A nanobody against ribosomal protein L23

The starting design was a 120-residue nanobody that sat with its CDR2 along a strand and against a helix of the target, 50S ribosomal protein L23 from an unclassified Candidatus Omnitrophota. All structures and binding outcomes described here were computed rather than measured.

Target sequence: MLEPDRKYLFHVARNANKIEIKKAIEEIYNVKVEAINTSIVNGKLKRVRQELGRTAPWKKAVVTLKEGQKIEVT

Starting nanobody, numbered sequentially rather than by an antibody scheme: EVQLVESGGGLVQPGGSLRLSCTTSTSILDNYVMGWYRQAPGKQRELVASIYILDIADYADSMKGRFTISRDNARNTVFLEMNNLTTEDTAVYYCNARRVGRNVPRENYWGQGTQVTVSS

A model of the two together, with the target as the first chain:
């Protein structure tokens, strides 16, 4: 997790919207979220039963915290 | 009050895969952050991955790309899929449940652990 700009990366459900993600993150870490940017990450190619397949797609959420906010790691 | 039971550990060769399960005694996945931690001999317990509602998941940097946490709310179960295992992944793996919310009492439960051993 990189946080030089108060940004933190999470995996989320593909159908999660930004409002829901914000509420959940604020609840988990007791922080205030300024912005959320999401994108879909396609699955990787891998062998499944000796055939090529893809792992499931997932949604990446980059969460920006309000100034002075920090997610404690300990 | 809440009991967590891990399973799926065992002996596996390097490069192999295991899937750990953690079943809770009651339906808690919508109110708790579920986590997998591990502790190797002589080391501190460390977070491997955690998951909450909306499948919001956080992974320790060292596990990136090899481990996947998921949940099945209908079966009160959280999973850790571990791929491409190395001897450095040998540890006791613990399931954890931590209550979240601004105005709720802290609750933090641990399972008894399941041994994972990666060895030829």
């Amino acid at each position: 997790m990189l946080e030089p700009d108060r940004k933190y990366l999470f995996h989320v459900a593909r159908n999660a919207n930004k409002i829901e993600i914000k509420k959940a993150i604020e609840e988990i870490y007791n922080v205030k979220v300024e912005a959320i940017n999401t994108s879909i990450v396609n699955g990787k190619l891998k062998r499944v039963r000796q055939e090529l397949g893809r792992t499931a797609p997932w949604k990446k959420a980059v969460v920006t915290l309000k100034e002075g906010q920090k997610i404690e790691v300990t | 009050e809440v009991q967590l039971v891990e399973s799926g550990g065992g002996l596996v060769q390097p490069g192999g895969s295991l899937r750990l399960s953690c079943t809770t005694s009651t339906s808690i996945l919508d109110n708790y952050v579920m986590g997998w931690y591990r502790q190797a001999p002589g080391k501190q317990r460390e977070l491997v991955a955690s998951i909450y509602i909306l499948d919001i998941a956080d992974y320790a940097d060292s596990m990136k790309g090899r481990f996947t946490i998921s949940r099945d709310n209908a079966r009160n179960t959280v999973f850790l899929e571990m791929n491409n295992l190395t001897t450095e992944d040998t540890a006791v793996y613990y399931c954890n449940a931590r209550r979240v919310g601004r105005n709720v009492p802290r609750e933090n439960y641990w399972g008894q652990g399941t041994q994972v051993t990666v060895s030829s």

Two backbone-to-backbone hydrogen bonds set the register, from binder Leu54 to target Ala13 and from binder Ala57 to target His11. Along the strand and the loop after it, binder Asp55 lay against target Ala13, Ile56 against Phe10 and Val12, Asp58 against Phe10, and Tyr59 against His11. Toward the helix, binder Leu54 met target Ala16 and Glu20, Ile53 met Ala24, and Tyr52 covered Ala24, Glu27 and Ile28 while hydrogen-bonding to Glu27. Val33 in CDR1 touched target Ile28, and Val100 in CDR3 touched target Glu27 and Ile28. This design was the first lead.

The Gly101Ala variant was predicted to bind far worse than the starting design. This CDR3 glycine had only grazed target Glu27, yet with a methyl group added the nanobody could no longer be placed reliably. So slight a contact does not explain so large a loss.

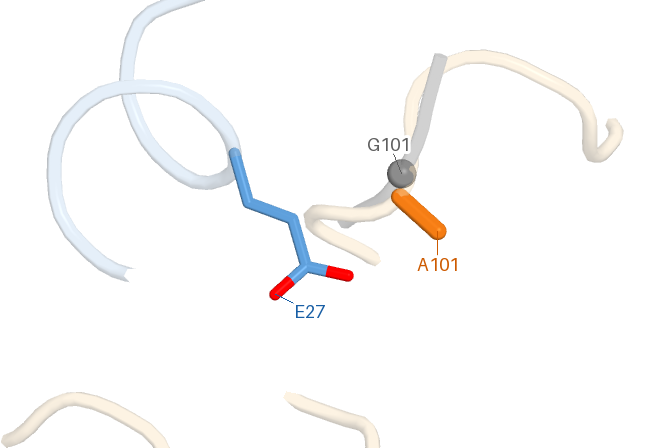
Gly101Ala overlaid on the earlier pose near target Glu27, with the old side chain gray, the new one orange and target residues blue. In every panel, a dashed line is a polar contact in that particular model; the text goes by what most predictions agree on, which may be fewer bonds.

Leu54Ile + Ile56Arg + Arg102Gln fell far below the current lead in predicted binding, and gave no dependable pose. Binder Ile56 had rested on target Phe10 and Val12, a nonpolar surface that would probably suit a charged arginine poorly. The design also reshaped Leu54 and replaced Arg102, which had brushed target Glu26, Asn30 and Val31, so no single mutation could be blamed.

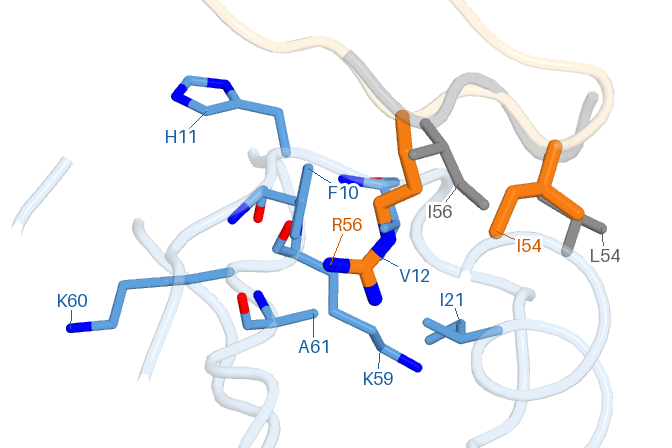
Ile56Arg and Leu54Ile overlaid on the earlier pose, with target Phe10, His11, Val12 and Ile21.

After Tyr52Phe + Leu54Asn + Ala57Val, modelled binding was greatly reduced and the pose uncertain. Phenylalanine lacks the hydroxyl that Tyr52 could offer target Glu27, and asparagine put a polar amide where leucine had met target Ala16 and Glu20. Valine added bulk beside the backbone bond to target His11. Any of these could have contributed.

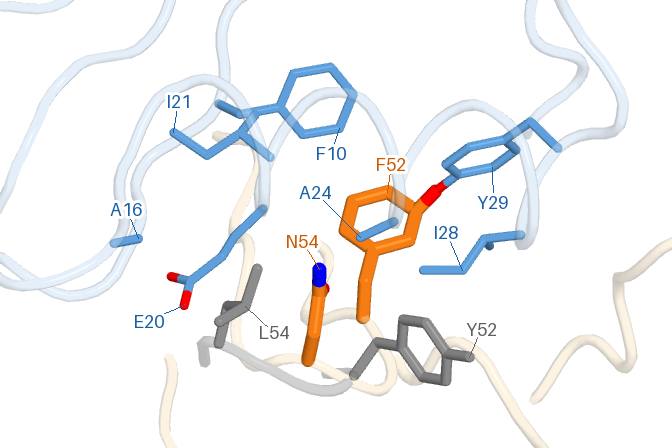
Leu54Asn and Tyr52Phe, with target Ala16, Glu20, Ala24 and Ile28.

Within the binder, Ile28Leu + Ile53Pro + Ala57Thr sharply decreased predicted affinity. The binder's own Ile28, in CDR1, had made no lasting contact, whereas Ile53 had leaned on target Ala24. Proline restricts the backbone and threonine branches close to it, so both may have disturbed the main-chain pairing of CDR2, but there was no trustworthy pose to check this against.

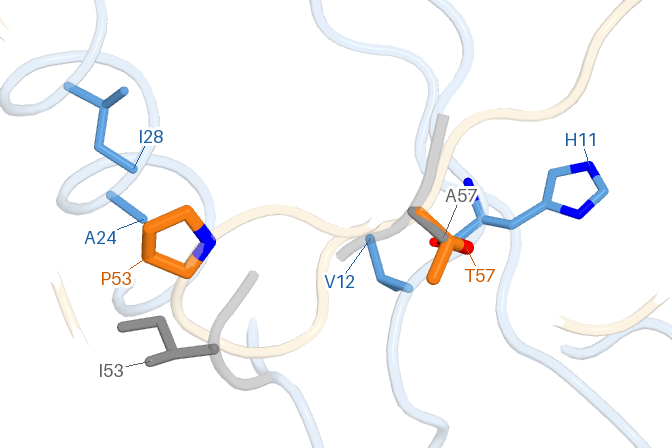
Ala57Thr and Ile53Pro, with target His11, Val12, Ala24 and Ile28.

With Tyr52His + Asp55Leu + Tyr59Thr introduced, binding was expected to weaken greatly, and no clear binding mode emerged. Both binder tyrosines became smaller residues, one over the target helix and one over target His11, which plausibly cost packing in two places. The aspartate beside target Ala13 became hydrophobic at the same time.

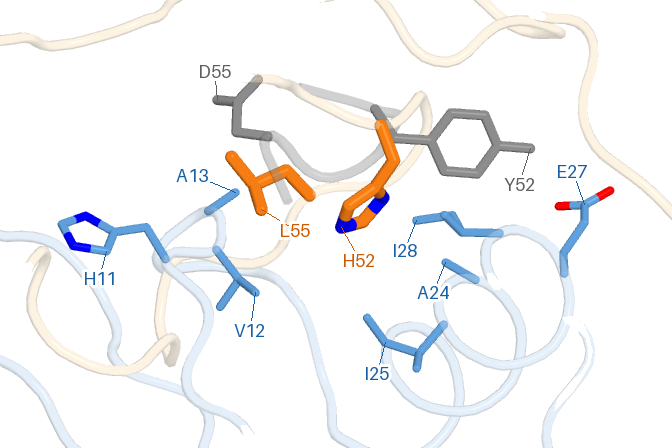
Tyr52His and Asp55Leu overlaid on the earlier pose, with target Ala13, Ala24, Glu27 and Ile28.

The binder variant Ile28Leu + Val33Ile + Asp55Gly was severely impaired in predicted binding and found no settled position. The first two mutations were conservative, although Val33 had been in contact with target Ile28. Glycine removed the side chain lying on target Ala13 and may have loosened CDR2 between its two backbone bonds.

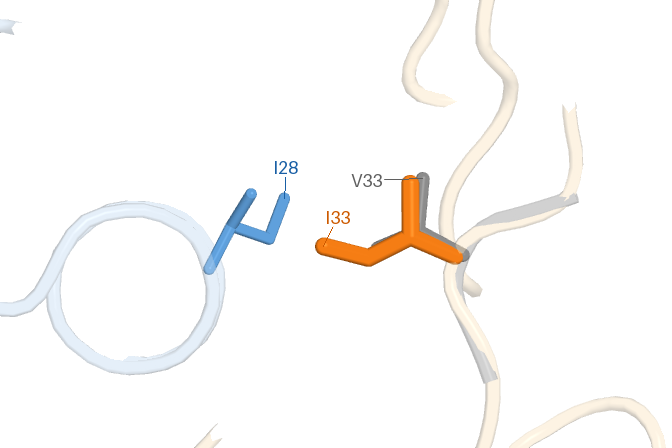
Val33Ile overlaid on the earlier pose, beside target Ile28.

Leu54Ile alone underperformed the current lead by a wide margin in the predictions. Leucine had fitted against target Ala16 and Glu20 while its backbone bonded to Ala13, and with its isomer the complex became ill defined. The two are similarly hydrophobic, which points to shape: a branch next to the backbone probably fits badly here. This mutation could by itself have accounted for the loss in the earlier triple that contained it.

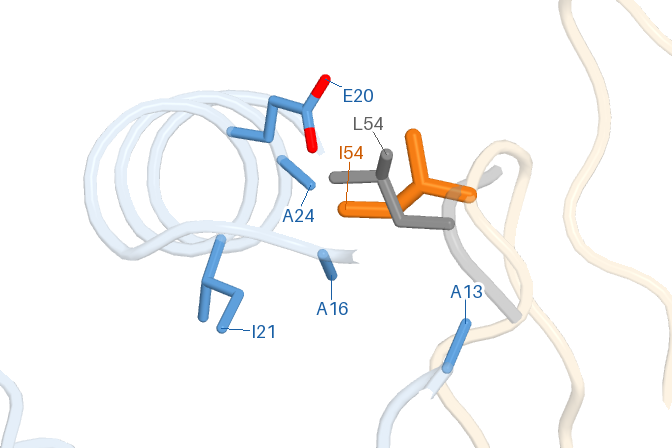
Leu54Ile, with target Ala13, Ala16, Glu20, Ile21 and Ala24.

Computed binding after Ile53Leu + Asp55Tyr + Arg98Gln was much reduced, with no reliable placement. Binder Arg98 had only skimmed target Ile28, while Ile53 and Asp55 had sat directly on target Ala24 and Ala13. Reshaping both neighbors of Leu54, one with a large ring, may have crowded the loop, though the effects could not be separated.

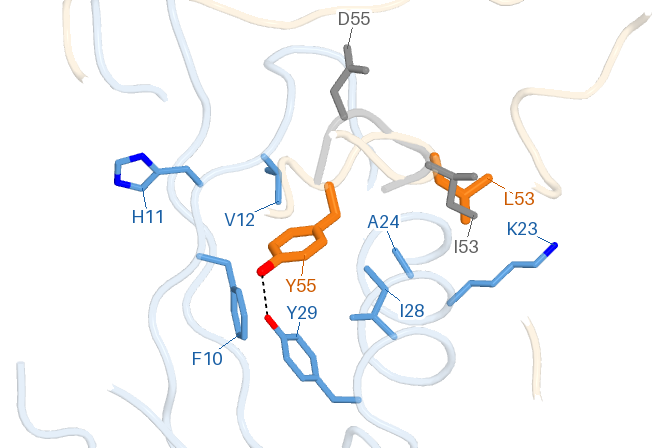
Asp55Tyr and Ile53Leu, with target Phe10, His11, Val12 and Ala24.

The Val100Met mutation decreased the binder's predicted affinity, less drastically than the preceding changes. Valine had rested on target Glu27 and Ile28, and the longer, more flexible methionine yielded no convincing pose. It may have found nothing in this setting to replace that compact contact. The starting design remained the lead.

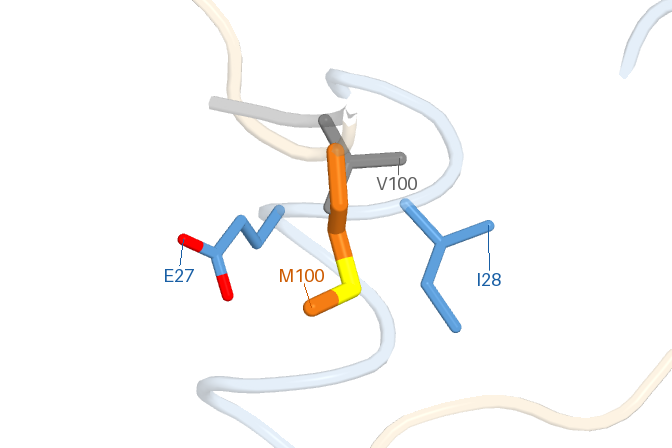
Val100Met overlaid on the earlier pose, with target Glu27 and Ile28.

With Asp58Tyr + Tyr59Phe + Gly101Ala introduced, binding was expected to improve, and this design became the current lead. Binder Tyr58 kept the contact with target Phe10, replacing a carboxylate with what is probably a better partner for a nonpolar ring. Phe59 still lay on target His11 without the hydroxyl, and Ala101 made no persistent contact. Elsewhere, framework Tyr37 came against target Thr74, and binder Arg98 gained a hydrogen bond to the backbone of target Ile28. The gain belongs to the set as a whole, but Gly101Ala, so costly alone, was evidently tolerable in this company.

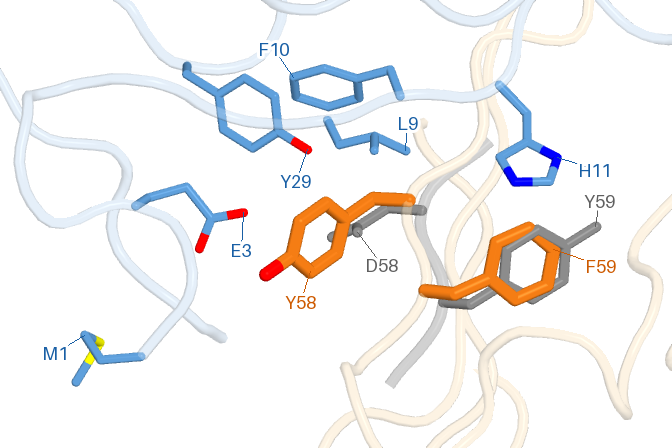
Asp58Tyr and Tyr59Phe, with target Leu9, Phe10, His11 and Tyr29.

The Val33Leu + Tyr58Asn + Val100Met variant was improved in predicted binding and took over as the lead. Binder Leu33 kept target Ile28 and also reached Tyr29, while Met100 lay on target Tyr29 where valine had touched Glu27. Asn58 stayed on target Phe10. Binder Ile56 added target Ile21 and Ile25, and Arg98 lost its bond to target Ile28. Broader hydrophobic contact with the helix plausibly outweighed that loss and the removal of the ring at 58. Val100Met had hurt alone, so its effect seems to depend on its surroundings.

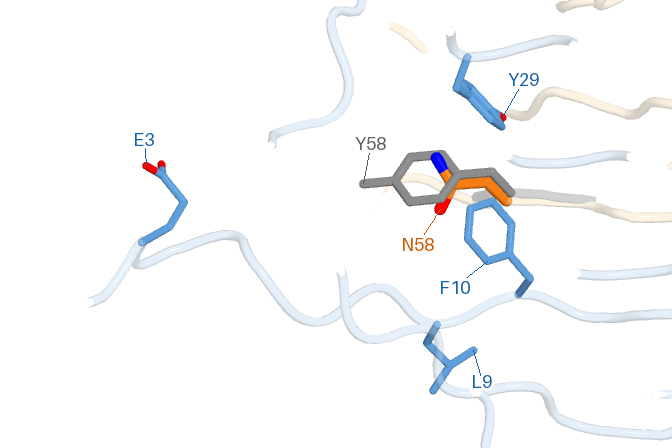
Tyr58Asn, with target Glu3, Leu9, Phe10 and Tyr29.

Asn58Met outperformed the current lead in modelled binding and was carried forward. Asparagine had contacted target Phe10, whereas methionine spanned both Phe10 and Ile71. Binder Tyr37 also gained a hydrogen bond to the backbone of target Val73. Here the credit goes to one mutation, probably because a long, flexible, nonpolar side chain could bridge two hydrophobic residues that the short amide could not.

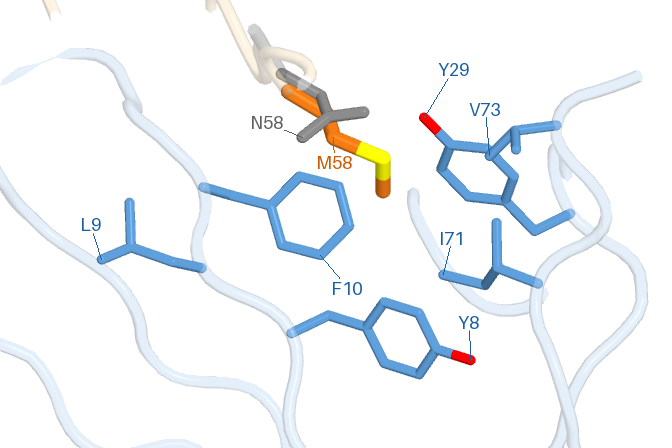
Asn58Met, with target Phe10, Tyr29, Ile71 and Val73.

After Asp55Trp + Ala57Asn + Arg102Gln, predicted binding dropped far below that of the new lead, and the pose became unreliable. Binder Arg102 had been only marginally in touch with target Glu27 and Asn30. The likelier trouble lay in CDR2, where a bulky indole replaced the aspartate on target Ala13 and a larger, polar residue replaced the alanine paired with target His11.

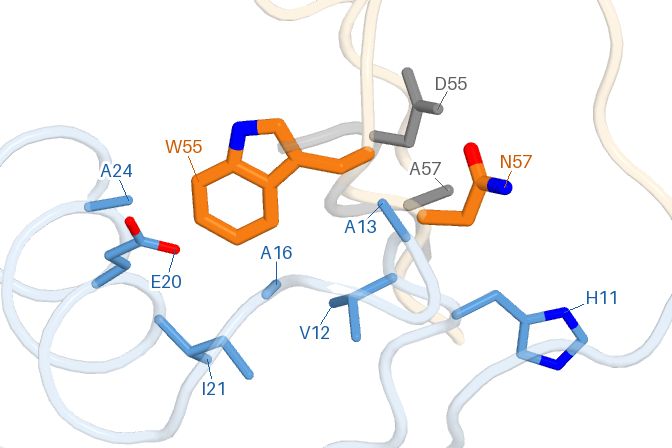
Asp55Trp and Ala57Asn, with target His11, Val12, Ala13 and Ala16.

In the binder, Tyr32Phe + Asp55Ser + Ile56Phe greatly decreased computed affinity and left no credible pose. In the lead, Ile56 nestled among target Phe10, Val12, Ile21 and Ile25, between strand and helix, and a rigid phenyl ring may not fit there. Serine also altered the residue on target Ala13, while Tyr32 had scarcely reached target Ile28.

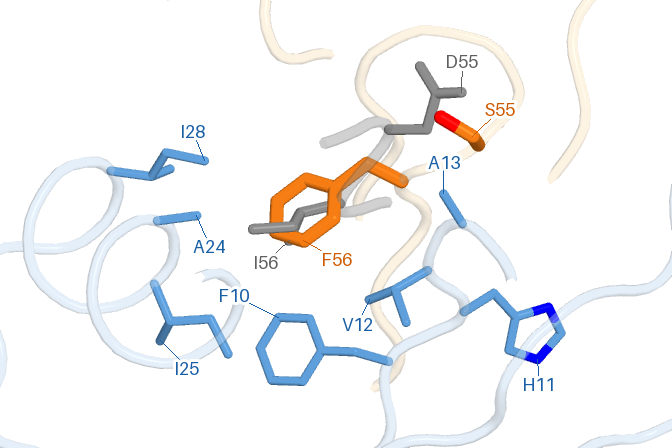
Ile56Phe and Asp55Ser, with target Phe10, Val12, Ala13 and Ile25.

With Tyr52Leu + Asp55Leu + Phe59Trp introduced, binding was expected to be far weaker, and the nanobody's position was unresolved. Leucine could not reproduce the hydrogen bond from Tyr52 to target Glu27, nor offer a flat ring to Ala24 and Ile28. The design also lost the aspartate by target Ala13 and enlarged the ring on target His11, so several causes were possible.

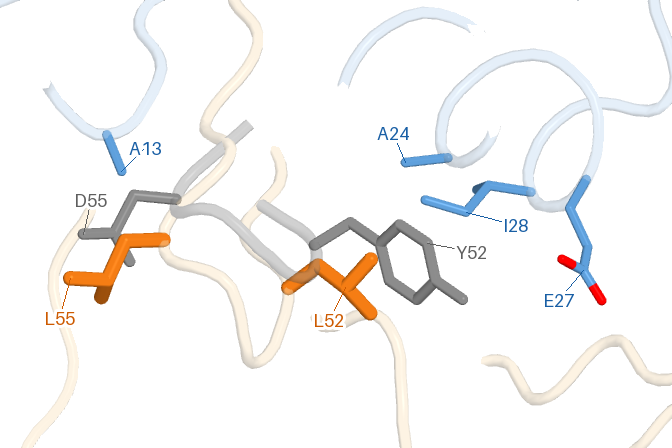
Asp55Leu and Tyr52Leu, with target Ala13, Ala24, Glu27 and Ile28.

The Tyr32Met + Arg98Asp + Arg102Val variant was badly impaired in predicted binding, although it could still be placed. In the lead, binder Arg98 hydrogen-bonded to the backbone of target Thr74, whereas aspartate merely brushed target Ile28. Met32 lost the tyrosine's faint contact with that isoleucine, Val102 only grazed target Asn30, and Ala101 gave up a contact it had by then formed with target Glu27. Removing two positive charges and adding a negative one may also have been unfavorable near that glutamate.

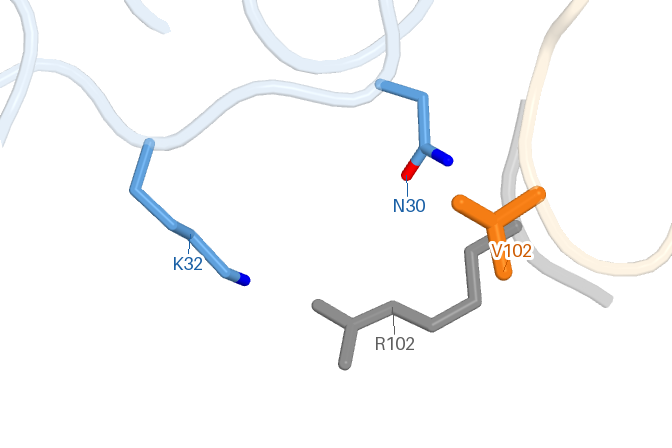
Arg102Val, with target Asn30 and Lys32.

Tyr32Ala underperformed the current lead in predicted binding. The tyrosine had hardly touched target Ile28, and alanine made no stable contact, but the effects spread. Binder Met100 shifted from target Tyr29 to Ile28, Tyr37 lost its bond to target Val73, and Ala101 left target Glu27. This suggests that the ring helped position other binder residues.

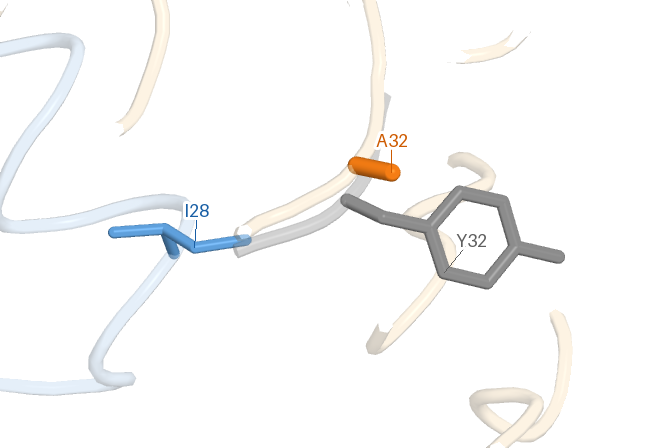
Tyr32Ala, beside target Ile28.

The best design overall was the one produced by Asn58Met, which differed from the start by Val33Leu + Asp58Met + Tyr59Phe + Val100Met + Gly101Ala. It was predicted to bind far better than the starting nanobody, with a confidently modelled interface.

Its sequence: EVQLVESGGGLVQPGGSLRLSCTTSTSILDNYLMGWYRQAPGKQRELVASIYILDIAMFADSMKGRFTISRDNARNTVFLEMNNLTTEDTAVYYCNARRMARNVPRENYWGQGTQVTVSS

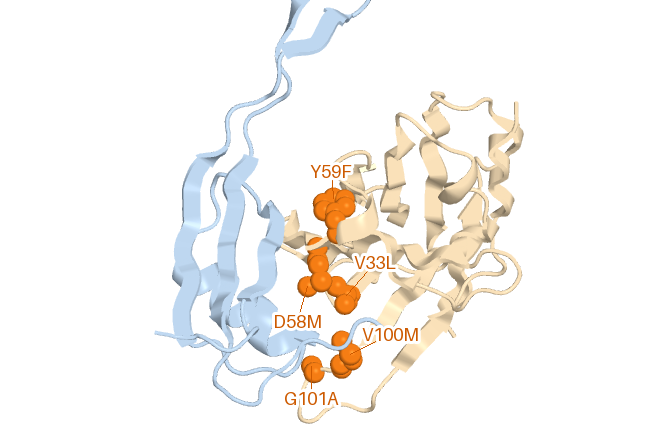
The whole final complex, with the target pale blue, the binder pale orange and the side chains that differ from the start as orange spheres.

The predictions favor a binder whose CDR2 pairs its backbone with target Ala13 and His11 through positions 54 and 57. Around those bonds they favor leucine at 54, isoleucine at 56 between strand and helix, and a tyrosine at 52 that both covers the helix and bonds to target Glu27. Every design that changed binder Tyr52, Ile53, Leu54, Asp55, Ile56 or Ala57 fared far worse, though only Leu54 was tested alone.

Around that core, the predictions favor wider nonpolar contact. The clearest case is methionine at binder position 58, reaching target Phe10 and Ile71. Phenylalanine at 59 on target His11, leucine at 33 and methionine at 100 on target Tyr29, and alanine at 101 are supported only in combination, and the last two hurt when placed singly in the starting design. The favored interface also holds the target's C-terminal end, with binder Tyr37 and Arg98 bonding to the backbone of Val73 and Thr74, and binder Leu47 resting on Val73. On this evidence, the things to avoid are isoleucine at 54, changes of bulk, charge or backbone freedom across 52 to 57, and stripping out the ring at 32, whether alone or together with the CDR3 arginines at 98 and 102.